Nanobody design notes: leukocyte cell-derived chemotaxin 2

The target is leukocyte cell-derived chemotaxin 2 from Euteleosteomorpha, a group of bony fishes, and the chain shown may be one domain of the protein. The binder is a nanobody, a single antibody domain that reaches its target mainly through three loops, CDR1 to CDR3. The structures are models and every effect on binding is a calculated estimate; nothing here was measured in a laboratory.

Target sequence: MLLWWWWCLSQGRTHQGLDIVCADGSTVYAPFDVVLNGVLTVYGNPSTAQRIINTGINLQGEGLCFKLFYVSPVQTSGLIRKGQKIGTMLPMQRTYPGITSHVHVQMCDKSDPTRYF

Starting design: QVQLVESGGGLVQAGGSLRLSCAASGFLYSDDYVHWYRQAPGKEREWVAAIGLRYGRTHYADSVKGRFTISRDNAKNTVYLQMNSLKPEDTAVYYCNVDRFGRGGSLYDYWGQGTQVTVSS

Here is the predicted structure of the unmutated complex.
């Protein structure tokens, strides 16, 4: 499995687990061909501050089904090829002043994504 | 599914310290995030700090960096907030909150009842 760290990081070690460090406003790129399968809502009952980061996207690619949170996608459905823009990192520091901004990853079956990324 | 009980609040003079505890009686998942928020009377709830349970990654609001430390004891199912160099503006009810991603992708929020922290000048 290709490493997710190429999506947002300029260099350095791969970020393992559910959270991939990604600066607010950074472009998120496809590390392999993905099919976008609709937007998702992050918070079931968002505060005013949480509403600014309340978007994610459902994805399929490389035989995997997964979700990215805190990303505003360029489109709601369809194919995006490896290396193309998926979307933009939402301004997580506005919701949580001082946080290290990141993309959160969840597998559709809720399994641990670490073994795939 | 998770019940949270905060404790350790009280009255303290400016410059003093308090340690808050958030004890969970339900099951915490390793991928959960635990947050502290605070709310002063008549003001909006303010995010203070967070810790991810799997890797222990910590985050702090700019207003508390260098003074507050969040930590976890997974064996006791408890998260702590060590508050040092307290200021009158830290006076608030402090709440712990667990963020958990559900099957539909939405977060489920679990909240405690809060513990009062009062910092006198």
């Amino acid at each position: 499995m290709l490493l997710w760290w190429w999506w947002c990081l300029s260099q350095g070690r791969t970020h393992q687990g559910l959270d991939i460090v990604c600066a607010d406003g950074s472009t998120v790129y496809a590390p392999f061909d993905v099919v976008l399968n609709g937007v998702l809502t992050v918070y079931g009952n968002p505060s005013t501050a949480q509403r600014i980061i309340n978007t994610g996207i459902n994805l399929q690619g490389e035989g995997l089904c997964f979700k990215l949170f805190y990303v505003s996608p360029v489109q709601t459905s369809g194919l995006i090829r490896k290396g193309q823009k998926i979307g933009t990192m939402l301004p997580m520091q506005r919701t949580y002043p001082g946080i290290t901004s990141h993309v959160h990853v969840q597998m559709c079956d809720k399994s641990d994504p670490t073994r795939y990324f | 599914q998770v019940q949270l009980v905060e404790s350790g609040g009280g009255l303290v003079q400016a410059g003093g310290s308090l340690r808050l505890s958030c004890a969970a009686s339900g099951f915490l998942y390793s991928d959960d995030y635990v947050h502290w928020y605070r709310q002063a009377p008549g003001k909006e709830r303010e995010w203070v700090a967070a810790i991810g349970l799997r890797y222990g990654r910590t985050h702090y609001a700019d207003s508390v960096k260098g003074r507050f430390t969040i930590s976890r004891d997974n064996a006791k199912n408890t998260v702590y907030l060590q508050m040092n160099s307290l200021k009158p503006e830290d006076t608030a009810v402090y709440y712990c909150n667990v963020d958990r991603f559900g099957r539909g992708g939405s977060l489920y929020d679990y909240w405690g009842q809060g513990t009062q922290v009062t910092v006198s000048s």

Residues are numbered sequentially along each chain as shown, not by an antibody scheme. In the starting model, CDR3 of the binder lay along the target strands, where binder Phe101 packed on target Phe69, Tyr70 and His104, and the backbone of binder Leu107 hydrogen-bonded with that of target Val42. In CDR1, binder Tyr33 met target Asp19 and binder His35 packed on target Tyr96, which also touched framework Trp47. In CDR2, binder Arg54 formed a salt bridge with target Asp112, Tyr55 hydrogen-bonded to Thr114, and His59 lay against Ile99 and Thr100. This design was the first parent.

The first design carried three substitutions, Tyr33Arg in CDR1 and Ser106Gln and Asp109Asn in CDR3. Tyr33 had packed on and hydrogen-bonded to target Asp19, while Ser106 made only slight contact with Thr41 and Val42, and Asp109 with Asn45. Predicted affinity was higher, and this design became the parent. The binder shifted in the model, losing the Arg54 salt bridge. Arg33 now paired with Asp19, Gln106 hydrogen-bonded to the backbone of Thr41 and packed on Val42, Tyr43 and Gly44, and Asn109 hydrogen-bonded to Asn45 and Gln50. Opposite charges probably suit the Arg33 contact, but the three substitutions were not separated.

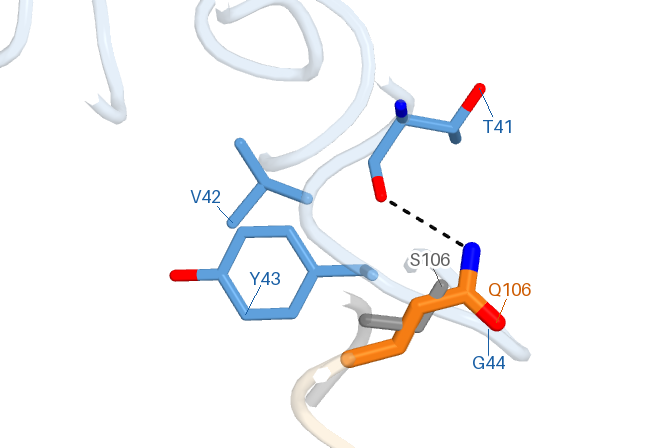
Ser106Gln, old side chain gray and new one orange, with target Thr41, Val42, Tyr43 and Gly44 in blue. Throughout, dashed lines are the polar contacts of just the one model drawn; the description keeps to bonds found in a majority of the models.

Next came Arg57Lys in CDR2 with Asn109His in CDR3. Arg57 had no steady target contact, whereas Asn109 bonded to Asn45 through both backbone and side chain, and to Gln50. Computed binding went down sharply, so the parent stayed. His109 kept most of these bonds but lost the one to the Asn45 side chain, and the Gly104 backbone bond to target Lys67 disappeared. These modest losses do not fully explain so large a drop.

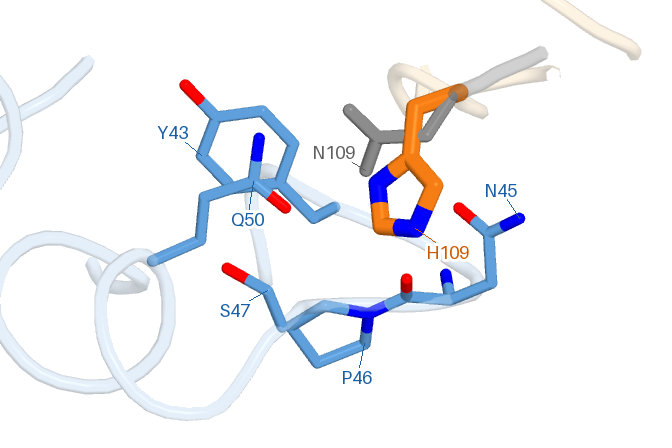
Asn109His beside target Tyr43, Asn45, Pro46, Ser47 and Gln50.

Gly105Phe was then tried alone, in the middle of CDR3. Gly105 had only grazed target Phe69, Gln106 and Lys110. Predicted affinity increased, and the substitution was carried forward in a new parent. Phe105 packed on Lys67, Gln106, Cys108 and Lys110, and binder Arg33 gained a hydrogen bond to His102, although the Gly104 bond to Lys67 was lost. The likely reason is that a large aromatic side chain covers surface that glycine, having no side chain, leaves open.

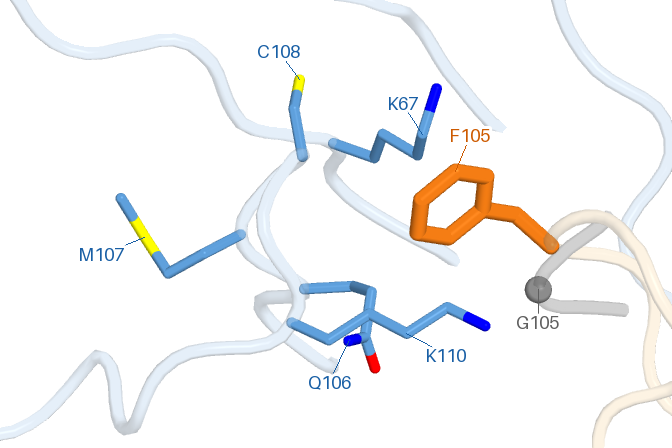
Gly105Phe with target Lys67, Gln106, Met107, Cys108 and Lys110.

Another design combined Gln106Ser, Leu107Glu and Asn109Asp. In the parent, Gln106 bonded to the Thr41 backbone and packed on Val42, Tyr43 and Gly44; Leu107 paired by backbone with Val42 and Gly44 and packed on Tyr43 and Phe69; Asn109 held Asn45 and Gln50. Predicted affinity was far lower, and the parent was kept. The model gave no dependable placement for the new side chains, so their contacts are unknown. A charged Glu107 in place of a greasy leucine may have contributed, but the three changes cannot be told apart.

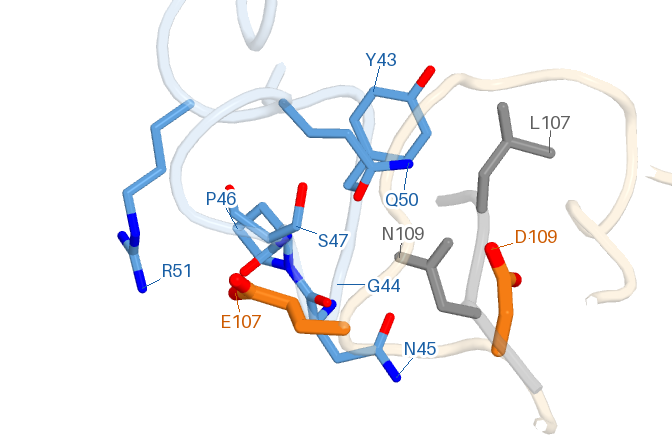
Leu107Glu and Asn109Asp laid onto the earlier design's pose, near target Tyr43, Gly44, Asn45 and Gln50.

In CDR2, Arg54Tyr was paired with Arg57Val. Arg54 had packed on target Leu18, and Arg57 had packed on and hydrogen-bonded to Gln16. Predicted affinity was essentially unchanged, and the parent stayed in place. Tyr54 packed on Thr14 and His15 and bonded to His15, while Val57 moved to Gly12. Gains and losses may simply have offset each other.

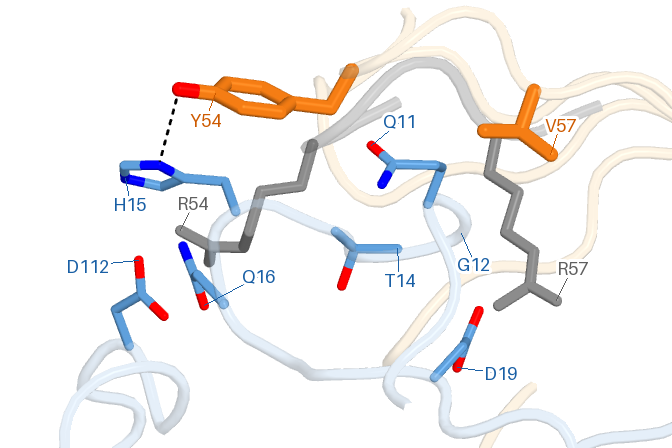
Arg54Tyr and Arg57Val around target Gly12, Thr14, His15 and Gln16.

Tyr108Glu was a single substitution near the end of CDR3, where Tyr108 packed on target Gly44 and Asn45. Computed binding fell a long way, and the design was dropped. Glu108 only skimmed the same two residues, and Arg54 packing on His15 did not compensate. A charged, non-aromatic side chain is probably a poor substitute for a broad ring here.

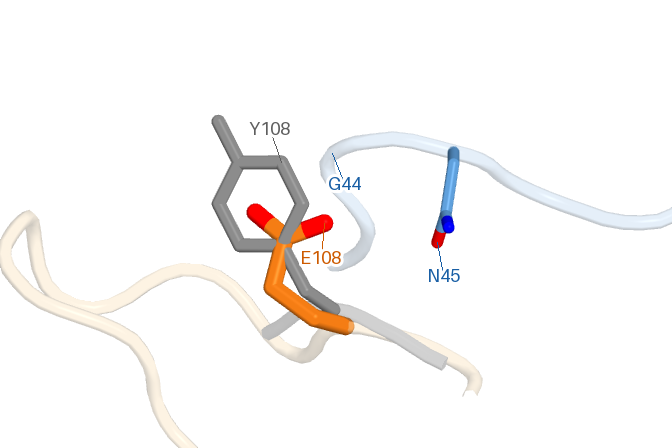
Tyr108Glu with target Gly44 and Asn45.

The following design joined His35Trp in CDR1 to Phe105Tyr and Asn109Ser in CDR3. His35 packed on target Tyr96, Phe105 on Lys67, Gln106, Cys108 and Lys110, and Asn109 hydrogen-bonded to Asn45 and Gln50. Predicted affinity decreased greatly, leaving the parent as it was. None of the new side chains could be placed reliably, so the model offers no contact-based explanation. The shorter Ser109 may reach its partners less well, but the blame cannot be assigned.

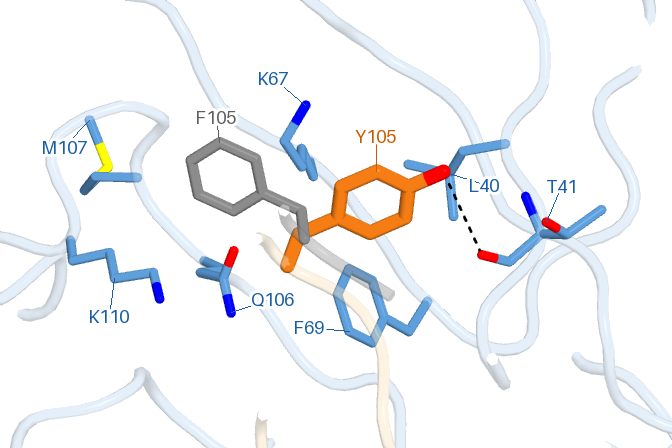
Phe105Tyr near target Leu40, Lys67, Phe69, Gln106 and Lys110.

Arg103Asp and Tyr108Leu, both in CDR3, were tested together. Arg103 came only loosely near target Lys110, and Tyr108 packed on Gly44 and Asn45. Computed binding was much lower, and neither substitution was kept. Asp103 stayed just as loosely placed, Leu108 held Gly44 but not Asn45, and Arg33 lost its bond to His102, while Phe101 newly packed on Gln16. The smaller, non-aromatic Leu108 may cover too little surface, though the pair was not separated.

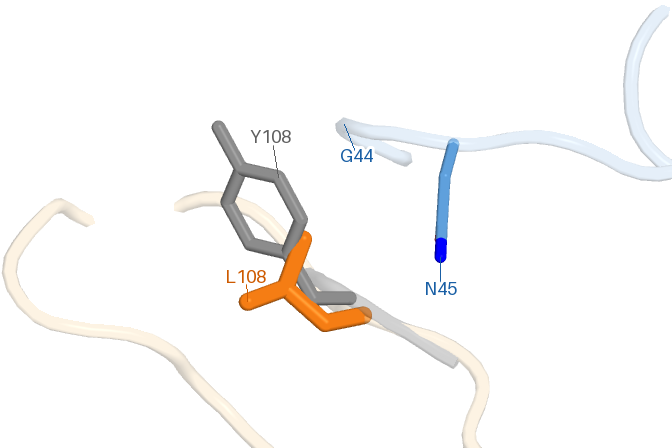
Tyr108Leu with target Gly44 and Asn45.

Two aromatic swaps followed, Phe101Tyr and Phe105Trp. Phe101 had packed on target Phe69 and Gln106, and Phe105 on Lys67, Gln106, Cys108 and Lys110. Predicted affinity was lower, and the parent remained. Tyr101 bonded to His104 but gave up its packing, Trp105 packed on Leu40 and Lys67 only, and Gln106 gained a bond to Thr41. The bulkier tryptophan may fit this patch less well; the separate effects are unknown.

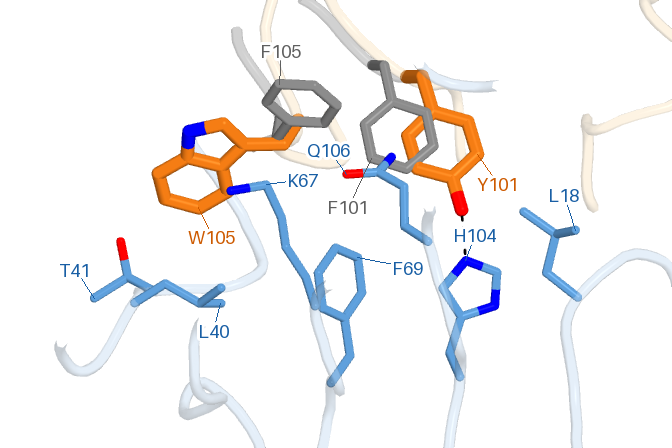
Phe101Tyr and Phe105Trp among target Leu40, Lys67, Phe69, His104 and Gln106.

A further CDR3 design brought together Gln106Ser, Tyr108Lys and Asn109Asp. In the parent, Gln106 bonded to the Thr41 backbone and packed on Val42, Tyr43 and Gly44, Tyr108 packed on Gly44 and Asn45, and Asn109 bonded to Asn45 and Gln50. Computed binding dropped steeply, and the parent was retained. The new side chains had no trustworthy positions. Replacing the Tyr108 ring with a flexible charged chain may have hurt, but the design does not isolate it.

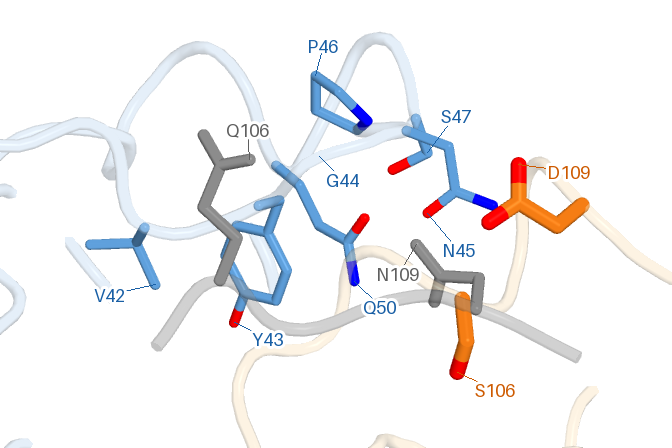
Gln106Ser and Asn109Asp laid onto the earlier design's pose, near target Val42, Tyr43, Gly44, Asn45 and Gln50.

Phe105Leu was tried alone, against the same packing on target Lys67, Gln106, Cys108 and Lys110. Predicted affinity was very much lower, so phenylalanine stayed. Where Leu105 would sit is uncertain in the model. Since leucine is also greasy, the missing aromatic ring and smaller size are the plausible causes.

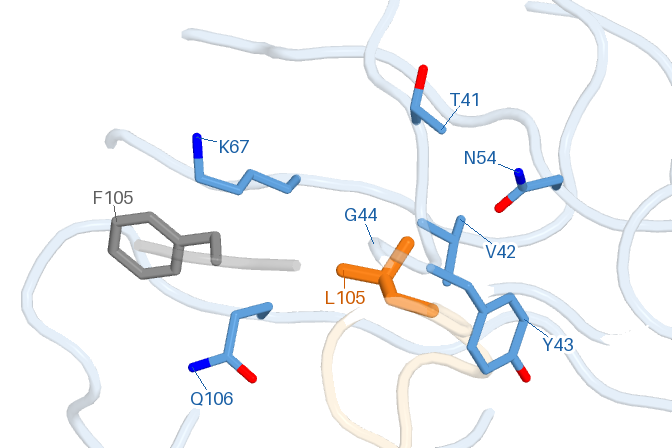
Phe105Leu laid onto the earlier design's pose, near target Thr41, Val42, Lys67 and Gln106.

One design spanned two loops with Arg57Phe and Leu107Val. Arg57 bonded to and packed on target Gln16, while Leu107 paired by backbone with Val42 and Gly44 and packed on Tyr43 and Phe69. Predicted affinity decreased, and the parent was unchanged. Phe57 packed on Gln11 instead, and Val107 kept its backbone bonds but lost Phe69. Valine's smaller side chain may account for that lost packing, though not necessarily for the whole result.

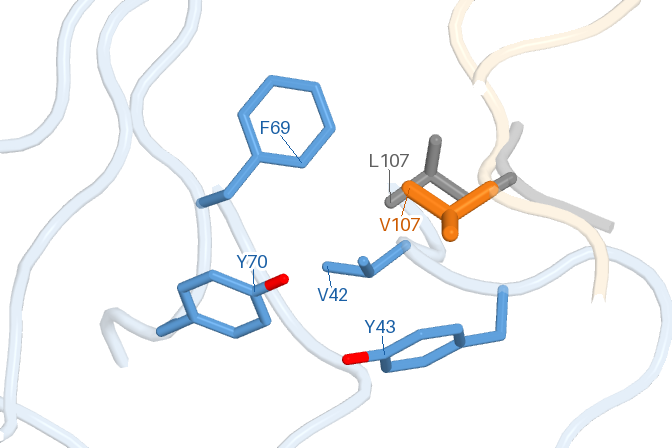
Leu107Val with target Val42, Tyr43, Phe69 and Tyr70.

Asn109Arg tested position 109 by itself, where asparagine bonded to target Asn45 through backbone and side chain and also to Gln50. Computed binding went down by a large margin, and Asn109 was kept. The model could not settle the arginine. A long, charged side chain probably does not fit a place held by a compact, neutral amide.

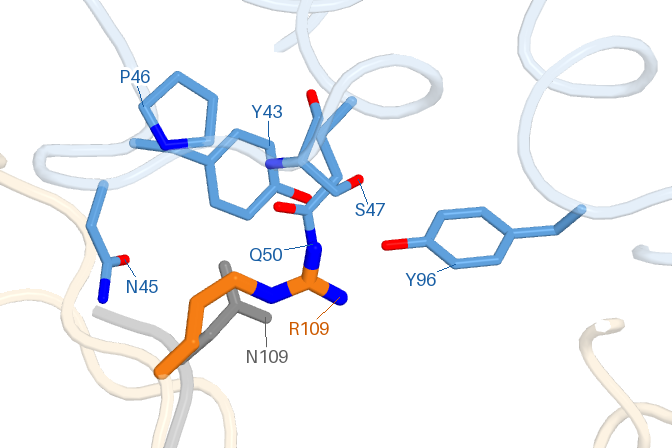
Asn109Arg laid onto the earlier design's pose, near target Tyr43, Asn45, Ser47, Gln50 and Tyr96.

Arg57Val returned, this time with Phe101Leu. Arg57 bonded to and packed on target Gln16, and Phe101 packed on Phe69 and Gln106. Predicted affinity was higher, and both substitutions passed into a new parent. Val57 still packed on Gln16, Leu101 packed on Gln106 and Lys110, and Leu107 added packing on Val42. The smaller Leu101 may settle better here, but its share of the gain was not isolated.

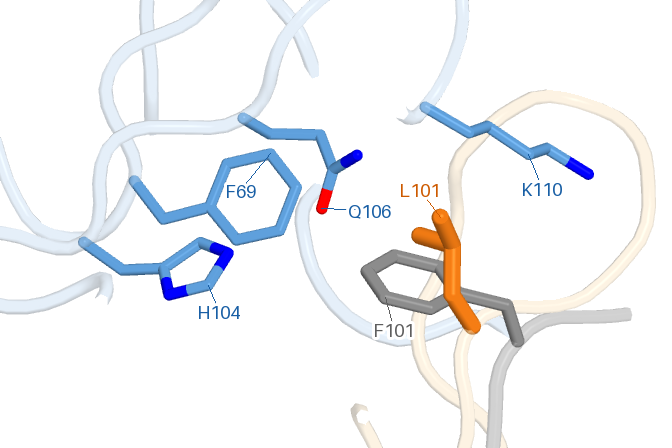
Phe101Leu with target Phe69, His104, Gln106 and Lys110.

Asp99Met, Phe105Ile and Asn109Ser made up the next CDR3 design. Asp99 lay only loosely near target Tyr43, Phe105 packed on Lys67, Cys108 and Lys110, and Asn109 bonded to Asn45 and Gln50. Computed binding was far weaker, and the parent stood. No reliable contacts could be read for the replacements. Losing the ring at 105 is one possible cause among three changes.

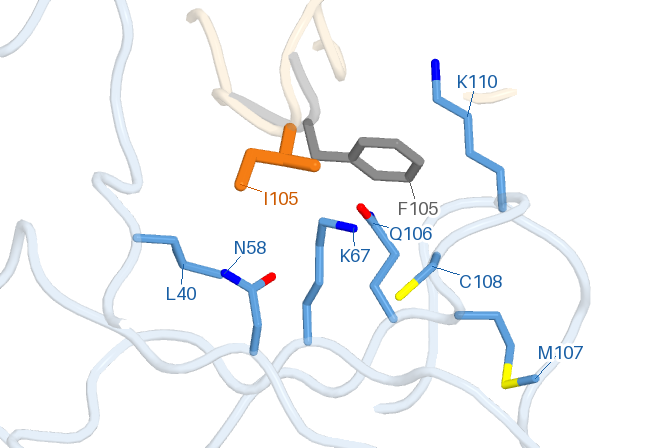
Phe105Ile near target Leu40, Lys67, Gln106, Cys108 and Lys110.

His35Asn, Asp99Arg and Tyr108Leu were then combined. His35 packed on target Tyr96, Asp99 was loosely near Tyr43, and Tyr108 packed on Gly44 and Asn45. Predicted affinity fell heavily, and all three were discarded. The new side chains were again poorly defined. Two aromatic side chains were removed at once, which may matter, but no single substitution can be blamed.

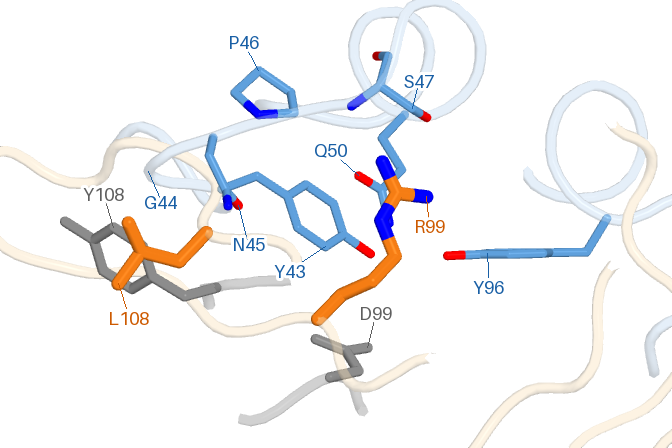
Asp99Arg and Tyr108Leu laid onto the earlier design's pose, near target Tyr43, Gly44, Asn45 and Tyr96.

Phe105Tyr was now examined alone, with Phe105 packing on target Lys67, Cys108 and Lys110. Predicted affinity was lower, and phenylalanine was retained. Tyr105 packed on Leu40, Lys67 and Phe69, bonded to the Thr41 backbone, and made a backbone bond to Gln106. Gly104 and Arg103 gained backbone bonds to Lys110, while Leu101 lost Gln106. With so many new contacts, the contact list does not explain the decline.

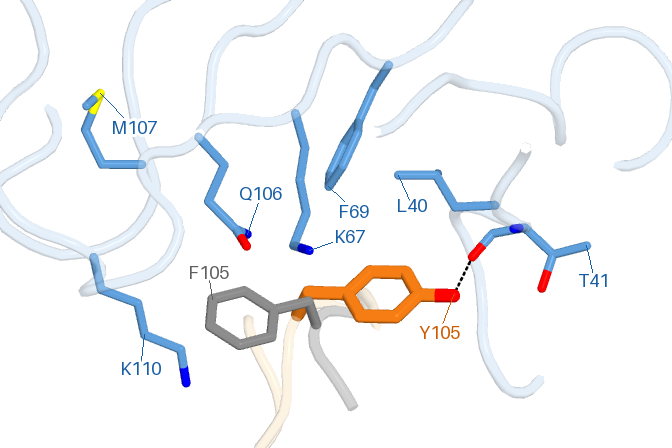
Phe105Tyr among target Leu40, Thr41, Lys67, Phe69 and Gln106.

The same Phe105Tyr was next joined by Tyr108Arg and Asn109Leu. Phe105 packed on target Lys67, Cys108 and Lys110, Tyr108 on Gly44 and Asn45, and Asn109 bonded to Asn45 and Gln50. Computed binding was drastically reduced, and the parent held. The new contacts could not be determined. Leu109 has no polar side-chain group to hydrogen-bond with, a likely handicap, though its effect was not isolated.

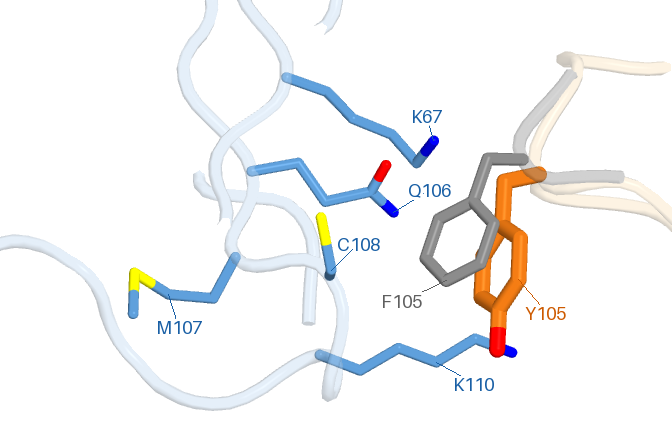
Phe105Tyr with target Lys67, Gln106, Met107, Cys108 and Lys110.

The last design changed CDR2 with Tyr55Leu, Val57Ser and His59Tyr. Tyr55 packed on target Gly17 and bonded to Asp112 and Thr114, Val57 packed on Gln16, and His59 packed on Ile99 and Thr100. Predicted affinity was reduced, so the parent stayed. Leu55 and Ser57 kept only faint contacts, while Tyr59 packed as His59 had. Leucine cannot replace tyrosine's side-chain hydrogen bonds, a probable part of the loss.

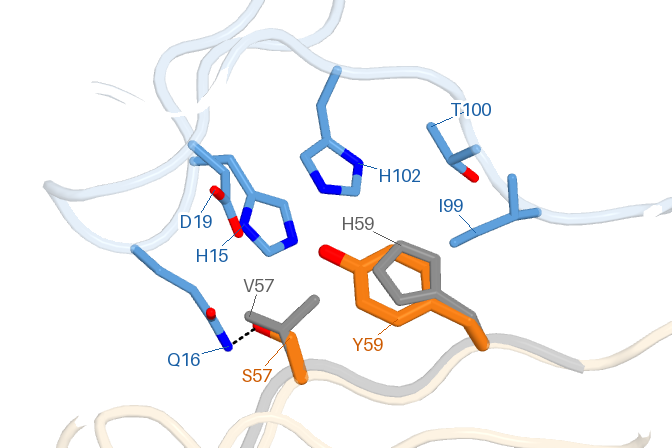
Val57Ser and His59Tyr near target His15, Gln16, Ile99 and Thr100.

The best design overall was therefore the parent carrying Tyr33Arg, Arg57Val, Phe101Leu, Gly105Phe, Ser106Gln and Asp109Asn, with predicted affinity far higher than that of the starting design.

Final design: QVQLVESGGGLVQAGGSLRLSCAASGFLYSDDRVHWYRQAPGKEREWVAAIGLRYGVTHYADSVKGRFTISRDNAKNTVYLQMNSLKPEDTAVYYCNVDRLGRGFQLYNYWGQGTQVTVSS

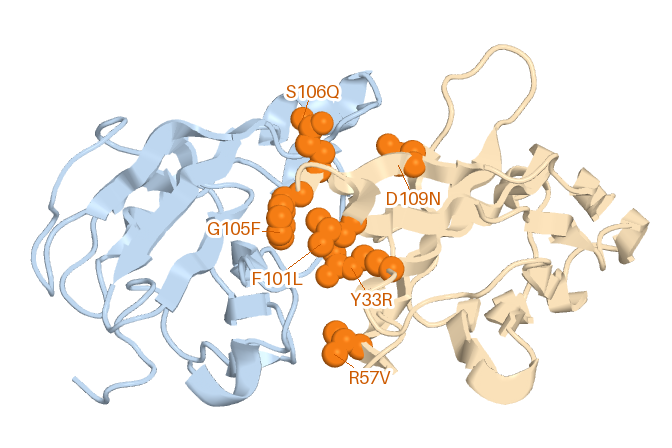
The whole final complex, target pale blue and binder pale orange, with side chains that differ from the start shown as orange spheres.

What the predictions favor is a CDR3 that lies closely along the target strands. Position 105 wants phenylalanine, set against target Lys67, Cys108 and Lys110: glycine, tyrosine and leucine were each poorer in single comparisons, leucine by far. Position 108 wants tyrosine over Gly44 and Asn45; glutamate alone was very costly, and designs with leucine, lysine or arginine also fell far, though alongside other changes. Position 109 wants asparagine, a small neutral amide for Asn45 and Gln50. Arginine alone was strongly unfavorable, and histidine, aspartate, serine and leucine appeared only in combinations that did badly.

Other preferences are less certain. Gln106 and Leu107 fit the stretch from Thr41 to Gly44, with Leu107 also reaching Phe69, and designs replacing either did worse. Leucine at 101 and valine at 57 arrived together in a better design; valine at 57 had earlier made no net difference alongside Arg54Tyr. Arg33 offers a positive charge to Asp19, and Tyr55 offers hydrogen bonds to Asp112 and Thr114. His35 packs on Tyr96, and both designs that replaced it fell far, again with other changes. Trp47 and Lys65 also touch the target but were never varied. The safest course is to keep the aromatic side chains at 105 and 108 and the amide at 109, avoid charge at 108 and 109, and test uncertain positions one at a time.